The target is a tRNA-specific adenosine deaminase from Bacteroidota, or possibly one domain of it: MTNNGFNNHEDNKQEPQQKKDEQFMRKALAEAEAAGEAGEIPIGAVIVCNDRIVSRAHNLTETLCDVTAHAEMQAITAAENFMGGKYLTDCTLYVTVEPCPMCAGAIGWAQIKRVVYGASDDKRGFHIYAPKALHPKAEVTAGVLEEECRTLMQEFFKGKR

The starting design is an 86-residue minibinder: DRERSLRTLERMIRKARRLAKKYPDSKELRKLVKEMERLLRKVAKMVRKGKGSDEEFFRLMFEIKKRFAVFQSAFLILKDEEKEKQ

Backbone model:
């Protein structure tokens, strides 16, 4: 057997995951942009299982008149319905902004395997205020499309003068 | 206040109905809209008659909001699939 590069197995492992994360985060970012255009806080989320999107959502706190209707909460509810079960153990959540403690708790209860977020939130983010809220074995990846995610939030609140 | 909640739900479900027309072949979107409309009629009856417990009112509100989350996801998935074909 030769490993001379015809199959490039190692290269595929490294690049596909980074490219997949960016592709899925871009889908979440598109939902965040739609939320901003509709007057909602521009945070979007997608949940992926076996490389397939099983739910898409964005913030609905204004539409539902519900302060808990965060993108993550909506996405988890829809994914549970799609999967026909309450646990999302083989799923990855992509969200454009670092989850707050409430959503991190929900992510933990859903047993989501991996959380990927774009922009950090040092004021309300779970890594400072609820660092143990996720499932102990959950994987976290930060900073995917971070600048685009951060800029969308900044522009939205600048326009809300 | 139950009247304000009812008006918010009515506006929300009218929007869902309009969005569902963009994908008229989706049985899932149609079913979700009809279920939300059925639940909305129950809420409207409670508000109009001034009856029903707060517990039942909030349960109906929750059921509608849950179905709206599912509707939104299904709609957005269809919208993204349409873009992927371009």
């Amino acid at each position: 057997m030769t490993n001379n590069g015809f199959n490039n197995h190692e290269d595929n492992k490294q690049e596909p995951q980074q490219k997949k994360d960016e592709q899925f985060m871009r889908k979440a970012l598109a939902e965040a942009e739609a939320a901003g255009e509709a007057g909602e806080i521009p945070i979007g989320a997608v949940i992926v299982c076996n490389d397939r999107i099983v739910s898409r959502a964005h913030n609905l706190t204004e539409t539902l008149c519900d302060v808990t209707a965060h993108a993550e909460m909506q996405a988890i509810t829809a994914a549970e319905n799609f999967m026909g079960g309450k646990y999302l153990t083989d799923c990855t959540l992509y969200v454009t902004v670092e989850p707050c403690p409430m959503c991190a708790g929900a992510i933990g209860w859903a047993q989501i395997k991996r959380v990927v977020y774009g922009a950090s939130d040092d004021k309300r983010g779970f890594h400072i205020y609820a660092p143990k809220a996720l499932h102990p074995k959950a994987e976290v990846t930060a900073g995917v499309l971070e600048e685009e995610c951060r800029t969308l939030m900044q522009e939205f609140f600048k326009g809300k003068r | 206040d139950r009247e304000r909640s009812l008006r918010t739900l009515e506006r929300m479900i009218r929007k869902a109905r309009r969005l569902a027309k963009k994908y008229p072949d989706s049985k899932e979107l149609r079913k979700l809209v009809k279920e939300m409309e059925r639940l909305l009629r129950k809420v409207a009856k409670m508000v109009r008659k001034g009856k029903g417990s707060d517990e039942e009112f909030f349960r109906l509100m929750f059921e509608i909001k849950k179905r709206f989350a599912v509707f939104q996801s299904a709609f957005l998935i269809l919208k993204d699939e349409e873009k992927e074909k371009q």

The site on the target combines helices (Lys27, Glu31, Thr63, Leu64, Gln74, Thr77, Ala78, Asn81), strands (Ile53 through Arg56, and His58) and loops (Leu60, Cys65, Asp66). The binder lays its third helix across this surface, with help from its first. All structures here are predictions, and the effect of each sequence change is judged by computation rather than measured.

Round 1: what do K15L and L76S do to the starting design?

Result: the binder is predicted to bind more tightly. Leu76, in the third helix, rests against the target's Glu31 and Arg56. Serine keeps the Arg56 contact and hydrogen-bonds to Glu31, so a small hydroxyl may suit this charged patch better than a greasy branch. The binder's Gln72 also leaves target His58 and Leu60 to bond with Glu31. Position 15, in the first helix, has no lasting target contact, though its share of the gain is unknown. Both replacements enter the running best.

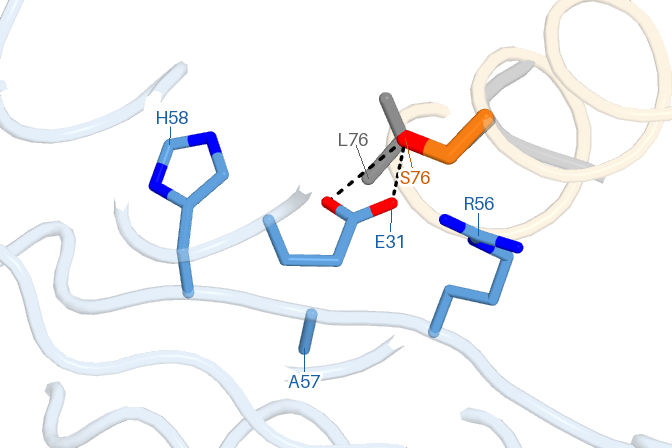
L76S, with the old side chain in gray, the new one in orange, and target Glu31, Arg56, Ala57 and His58 in blue. Dashes in these pictures mark polar contacts in a single prediction; the text counts only contacts that most of the models share.

Round 2: how do K65R, F68L and S76F fare together?

Result: predicted affinity decreases sharply, and the design is dropped. In the running best, Lys65 forms a salt bridge with target Asp66 and contacts Leu64, Phe68 lies against Leu60, Thr63 and Leu64, and Ser76 bonds to Glu31. Phenylalanine cannot supply that hydrogen bond, but the new complex is too uncertain to show which replacement does the harm.

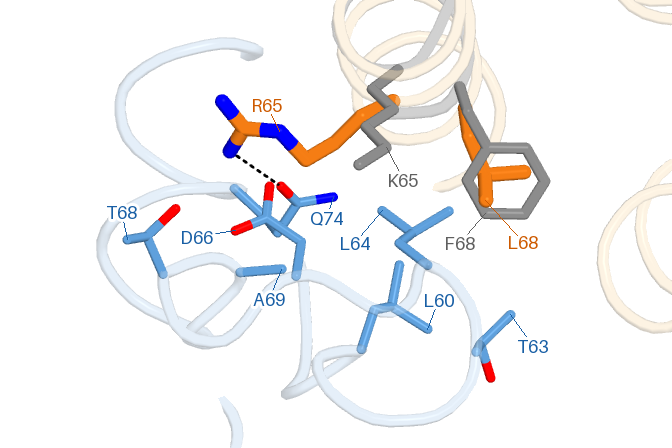
K65R and F68L, with nearby target residues including Leu60, Thr63, Leu64 and Asp66.

Round 3: what happens with M12V, S26D and M46Q?

Result: this design outperforms the running best in silico by a wide margin, and all three replacements stay. Met12, in the first helix, touches target Leu64, while the shorter valine meets both Leu64 and Thr63, perhaps letting the helix sit more snugly. The binder's Lys65 lets go of Leu64 but keeps its salt bridge. Positions 26, in a loop, and 46, in the second helix, lie off the interface. They could act through the fold, so valine cannot take sole credit.

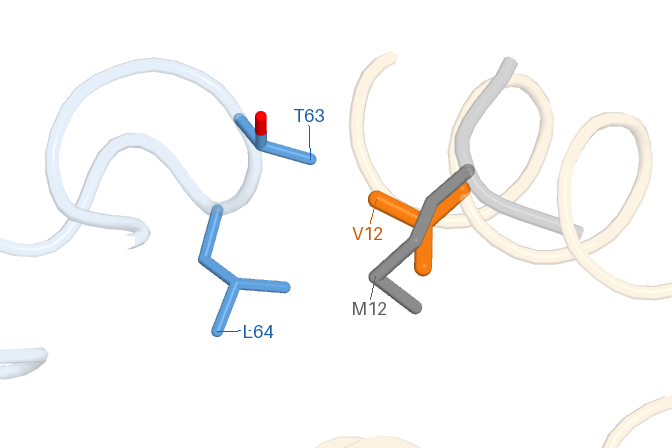
M12V beside target Thr63 and Leu64.

Round 4: what is the effect of K65R with S73K?

Result: the pair is predicted to bind far more weakly and is discarded. Ser73 normally nestles against target Ser55 and hydrogen-bonds to the backbone of Arg56. Lysine may be too long for that space, and it brings positive charge near an arginine. Arg65 could in principle still pair with target Asp66, but no reliable binding arrangement emerges to check either idea.

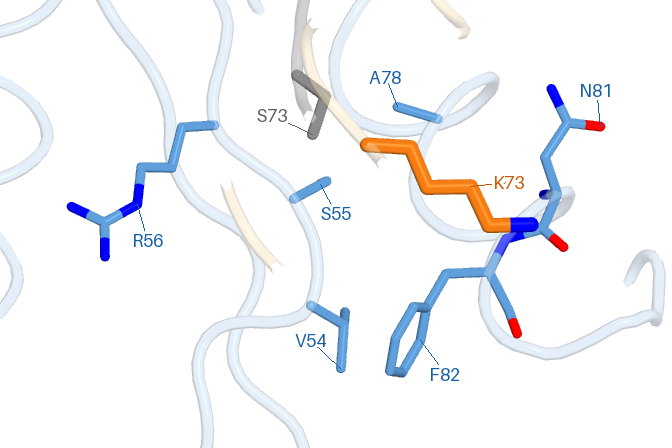
S73K, with target residues including Val54, Ser55 and Arg56.

Round 5: where do S76L and D80E take the design?

Result: predicted affinity falls steeply, so neither is kept. Leu76 touches target Glu31, Arg56 and Ala57 but gives up serine's hydrogen bond. Asp80 has salt bridges to target Lys27 and Arg56, whereas the longer glutamate bridges only to Lys27. The binder's Gln72 gains contacts with Ala57, His58 and Leu60, yet these apparently do not make up for the lost polar pairings.

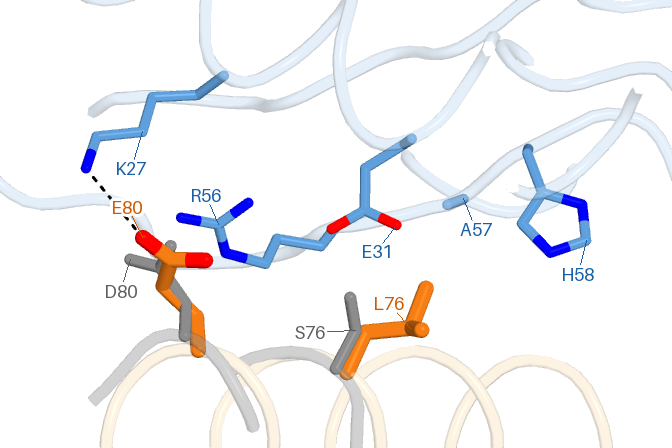
S76L and D80E, with target Lys27, Glu31, Arg56, Ala57 and His58.

Round 6: what follows from T8R and K65Y?

Result: the design underperforms badly in silico and is set aside. In the running best, Thr8 of the first helix leans on target Leu64. Arginine puts a long, charged side chain by that hydrophobic spot, while tyrosine at 65 removes the charge that pairs with target Asp66. Either could matter, and the model cannot place this binder with confidence.

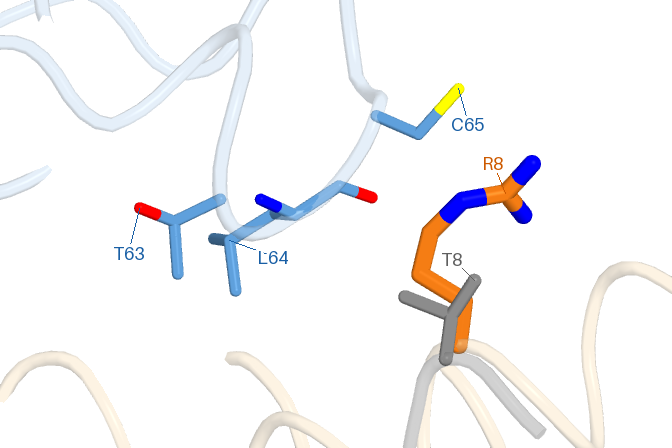
T8R near target Thr63, Leu64 and Cys65.

Round 7: how does the binder respond to K66L, F68Y and V70I?

Result: it is predicted to bind much more weakly, and the running best stands. Lys66 rests on target Thr77, which leucine only grazes. Tyr68 holds on to target Leu60 but loses Leu64, possibly because its hydroxyl shifts the ring on this nonpolar patch. Ile70 meets target Asn81 just as valine does. New contacts from binder Lys65 to Leu64 and Gln72 to His58 do not rescue the design.

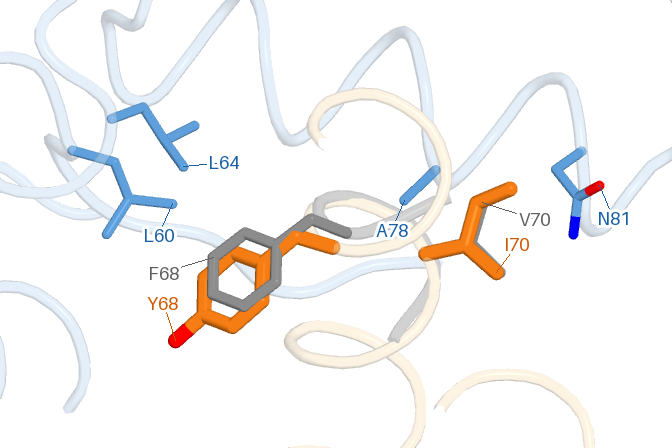
F68Y and V70I, with target Leu60, Leu64, Ala78 and Asn81.

Round 8: what comes of F58G and Q72M?

Result: predicted affinity increases, and both replacements are carried forward. Gln72 hydrogen-bonds to target Glu31, while methionine only brushes Arg56 and His58. Binder position 58, in the third helix, has no persistent target contact before or after, and glycine usually destabilizes a helix. The contacts do not explain this gain, though they suggest that the bond from position 72 is dispensable.

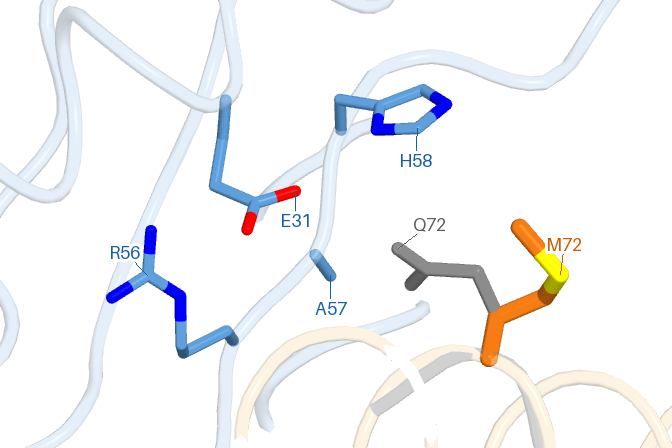
Q72M, with target Glu31, Arg56, Ala57 and His58.

Round 9: what do T8L, R11A and A69S change?

Result: this version underperforms the running best in silico and is not adopted. Leu8 adds target Cys65 to the existing Leu64 contact, and Ala11 loses arginine's light touch on Thr63. Ala69 fits against target Gln74 and Thr77, and serine turns the Gln74 contact into a hydrogen bond. Meanwhile, target Thr63 parts from binder Val12 and meets Phe68. The cause of the decline is unclear, but an added hydrogen bond does not guarantee a better prediction.

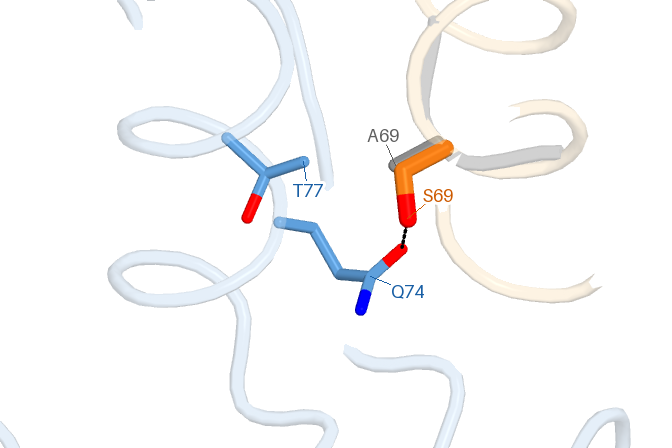
A69S beside target Gln74 and Thr77.

Round 10: what about E55A and E82Q?

Result: predicted affinity is essentially unchanged, and the running best is retained. Both replacements remove a negative charge from the third helix, at positions that do not engage the target either way. The binder's Ile77 picks up a contact with target Ile53, without evident benefit.

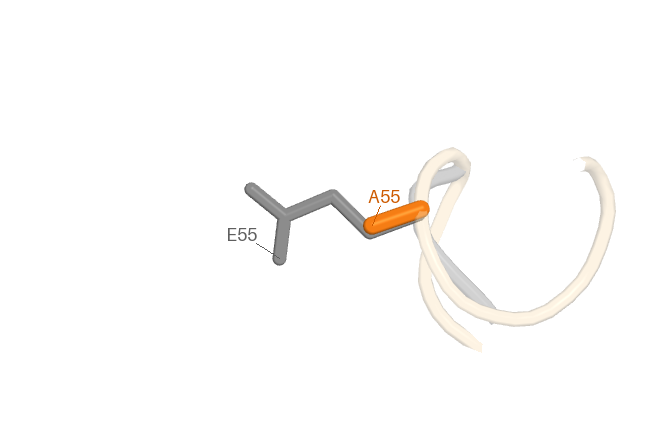
E55A, with no target residue close enough to be drawn.

Round 11: how do D1S and E63G play out?

Result: the design performs about level with the running best in silico, and neither replacement is taken up. Position 1 is at the binder's tip and position 63 is in its third helix. Neither holds the target before or after, which probably explains why these charges can go.

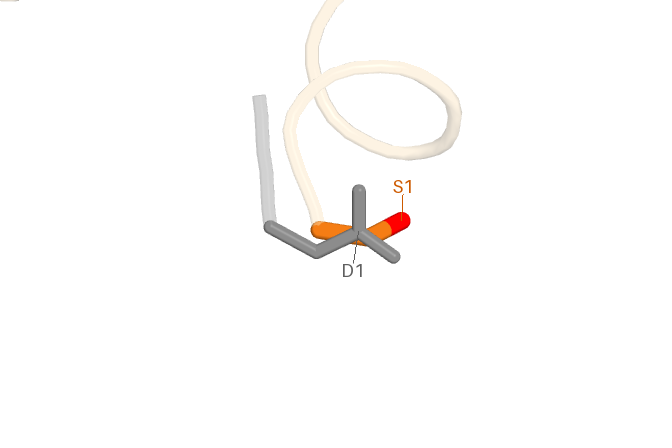
D1S, with no target residue near enough to show.

Round 12: what is the outcome of R11L, F68L and E84Y?

Result: predicted affinity decreases greatly, and the trio is rejected. Leu68 keeps target Leu64 but no longer reaches Leu60, whereas phenylalanine spans both. Tyr84 gives up glutamate's salt bridge to target Lys27 and finds no new partner. Leu11 loses the faint contact with target Thr63, and binder Val12 slips off that residue too. Weakening both ends of the interface plausibly accounts for the drop.

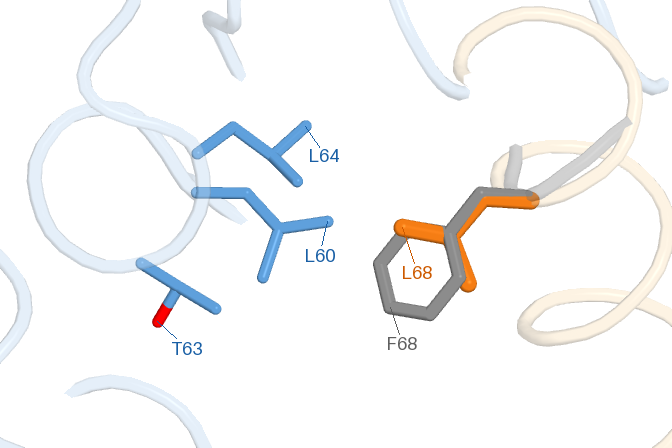
F68L, with target Leu60, Thr63 and Leu64.

Round 13: what do F68P, S73A and S76D bring?

Result: the binder is predicted to bind far more weakly, so these are left behind. No dependable complex is modelled, leaving only chemistry to go on. Proline removes the ring that covers target Leu60 and Leu64 and may kink the helix. Ala73 lacks the hydroxyl for bonding to the Arg56 backbone. Ser76, by now bonded to both target Glu31 and Arg56, becomes an acid that could repel Glu31.

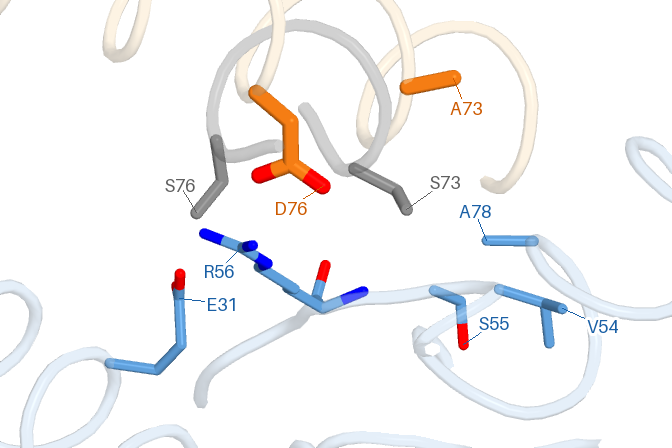
S76D and S73A, with target residues including Glu31, Ser55 and Arg56.

Round 14: how does S76I combine with E84Q?

Result: the combination heavily underperforms in silico and goes no further. Ile76 still touches target Glu31 and Arg56 but cannot hydrogen-bond to them through its side chain. Gln84 is about glutamate's size but neutral, and the salt bridge to target Lys27 fades to a glancing contact. Both replacements leave target charges without partners, a likely reason for the loss.

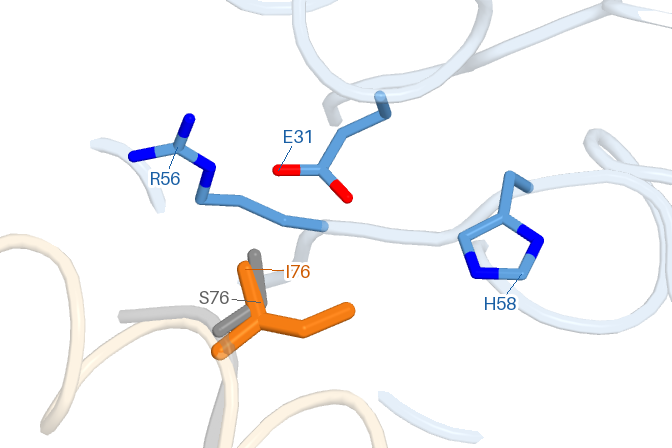
S76I, with target Glu31, Arg56 and His58.

Round 15: what happens with V70L and E84K?

Result: predicted affinity drops a long way, and the running best holds. Leu70 extends valine's contact with target Asn81 to Thr77 and Ala78, but binder Ala69 loses its contact with Gln74, so the extra bulk may nudge the helix. Lys84 puts a positive charge beside target Lys27, presumably turning attraction into repulsion.

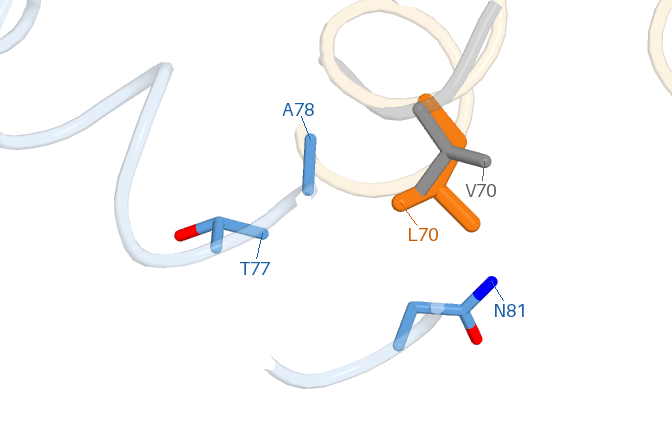
V70L, with target Thr77, Ala78 and Asn81.

The best design overall comes from round 8 and carries M12V, K15L, S26D, M46Q, F58G, Q72M and L76S. Its interface is modelled with confidence, and it is predicted to bind far more tightly than the start.

Its sequence is: DRERSLRTLERVIRLARRLAKKYPDDKELRKLVKEMERLLRKVAKQVRKGKGSDEEFGRLMFEIKKRFAVFMSAFSILKDEEKEKQ

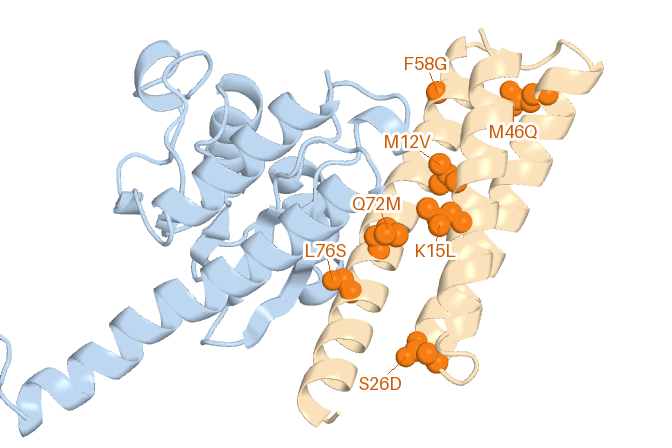
The final complex, with the target in pale blue, the binder in pale orange, and side chains that differ from the start as orange spheres.

So what does this target want? Replacements always came in groups, so each preference is an inference. Around target Leu60, Thr63 and Leu64, the predictions favor phenylalanine at binder position 68, supported by compact Val12 and Thr8, with Lys65 pairing with neighboring target Asp66. In the middle, they favor small Ala69 and Val70, along with Lys66, against target Gln74, Thr77 and Asn81.

Along the target's strand and charged patch, they favor small hydroxyls: Ser73 for the Arg56 backbone and Ser76 for Glu31 and Arg56, with binder Ile77 resting on Arg56. Beyond these, they favor acids, with Asp80 bridging target Lys27 and Arg56, and Glu84 pairing with Lys27.

The predictions argue against hydrophobic or acidic side chains at 76, a neutral or positive one at 84, extra bulk at 70, and replacing Lys65, Phe68 or Ser73. Every design with one of those changes fares far worse in silico than the running best it came from.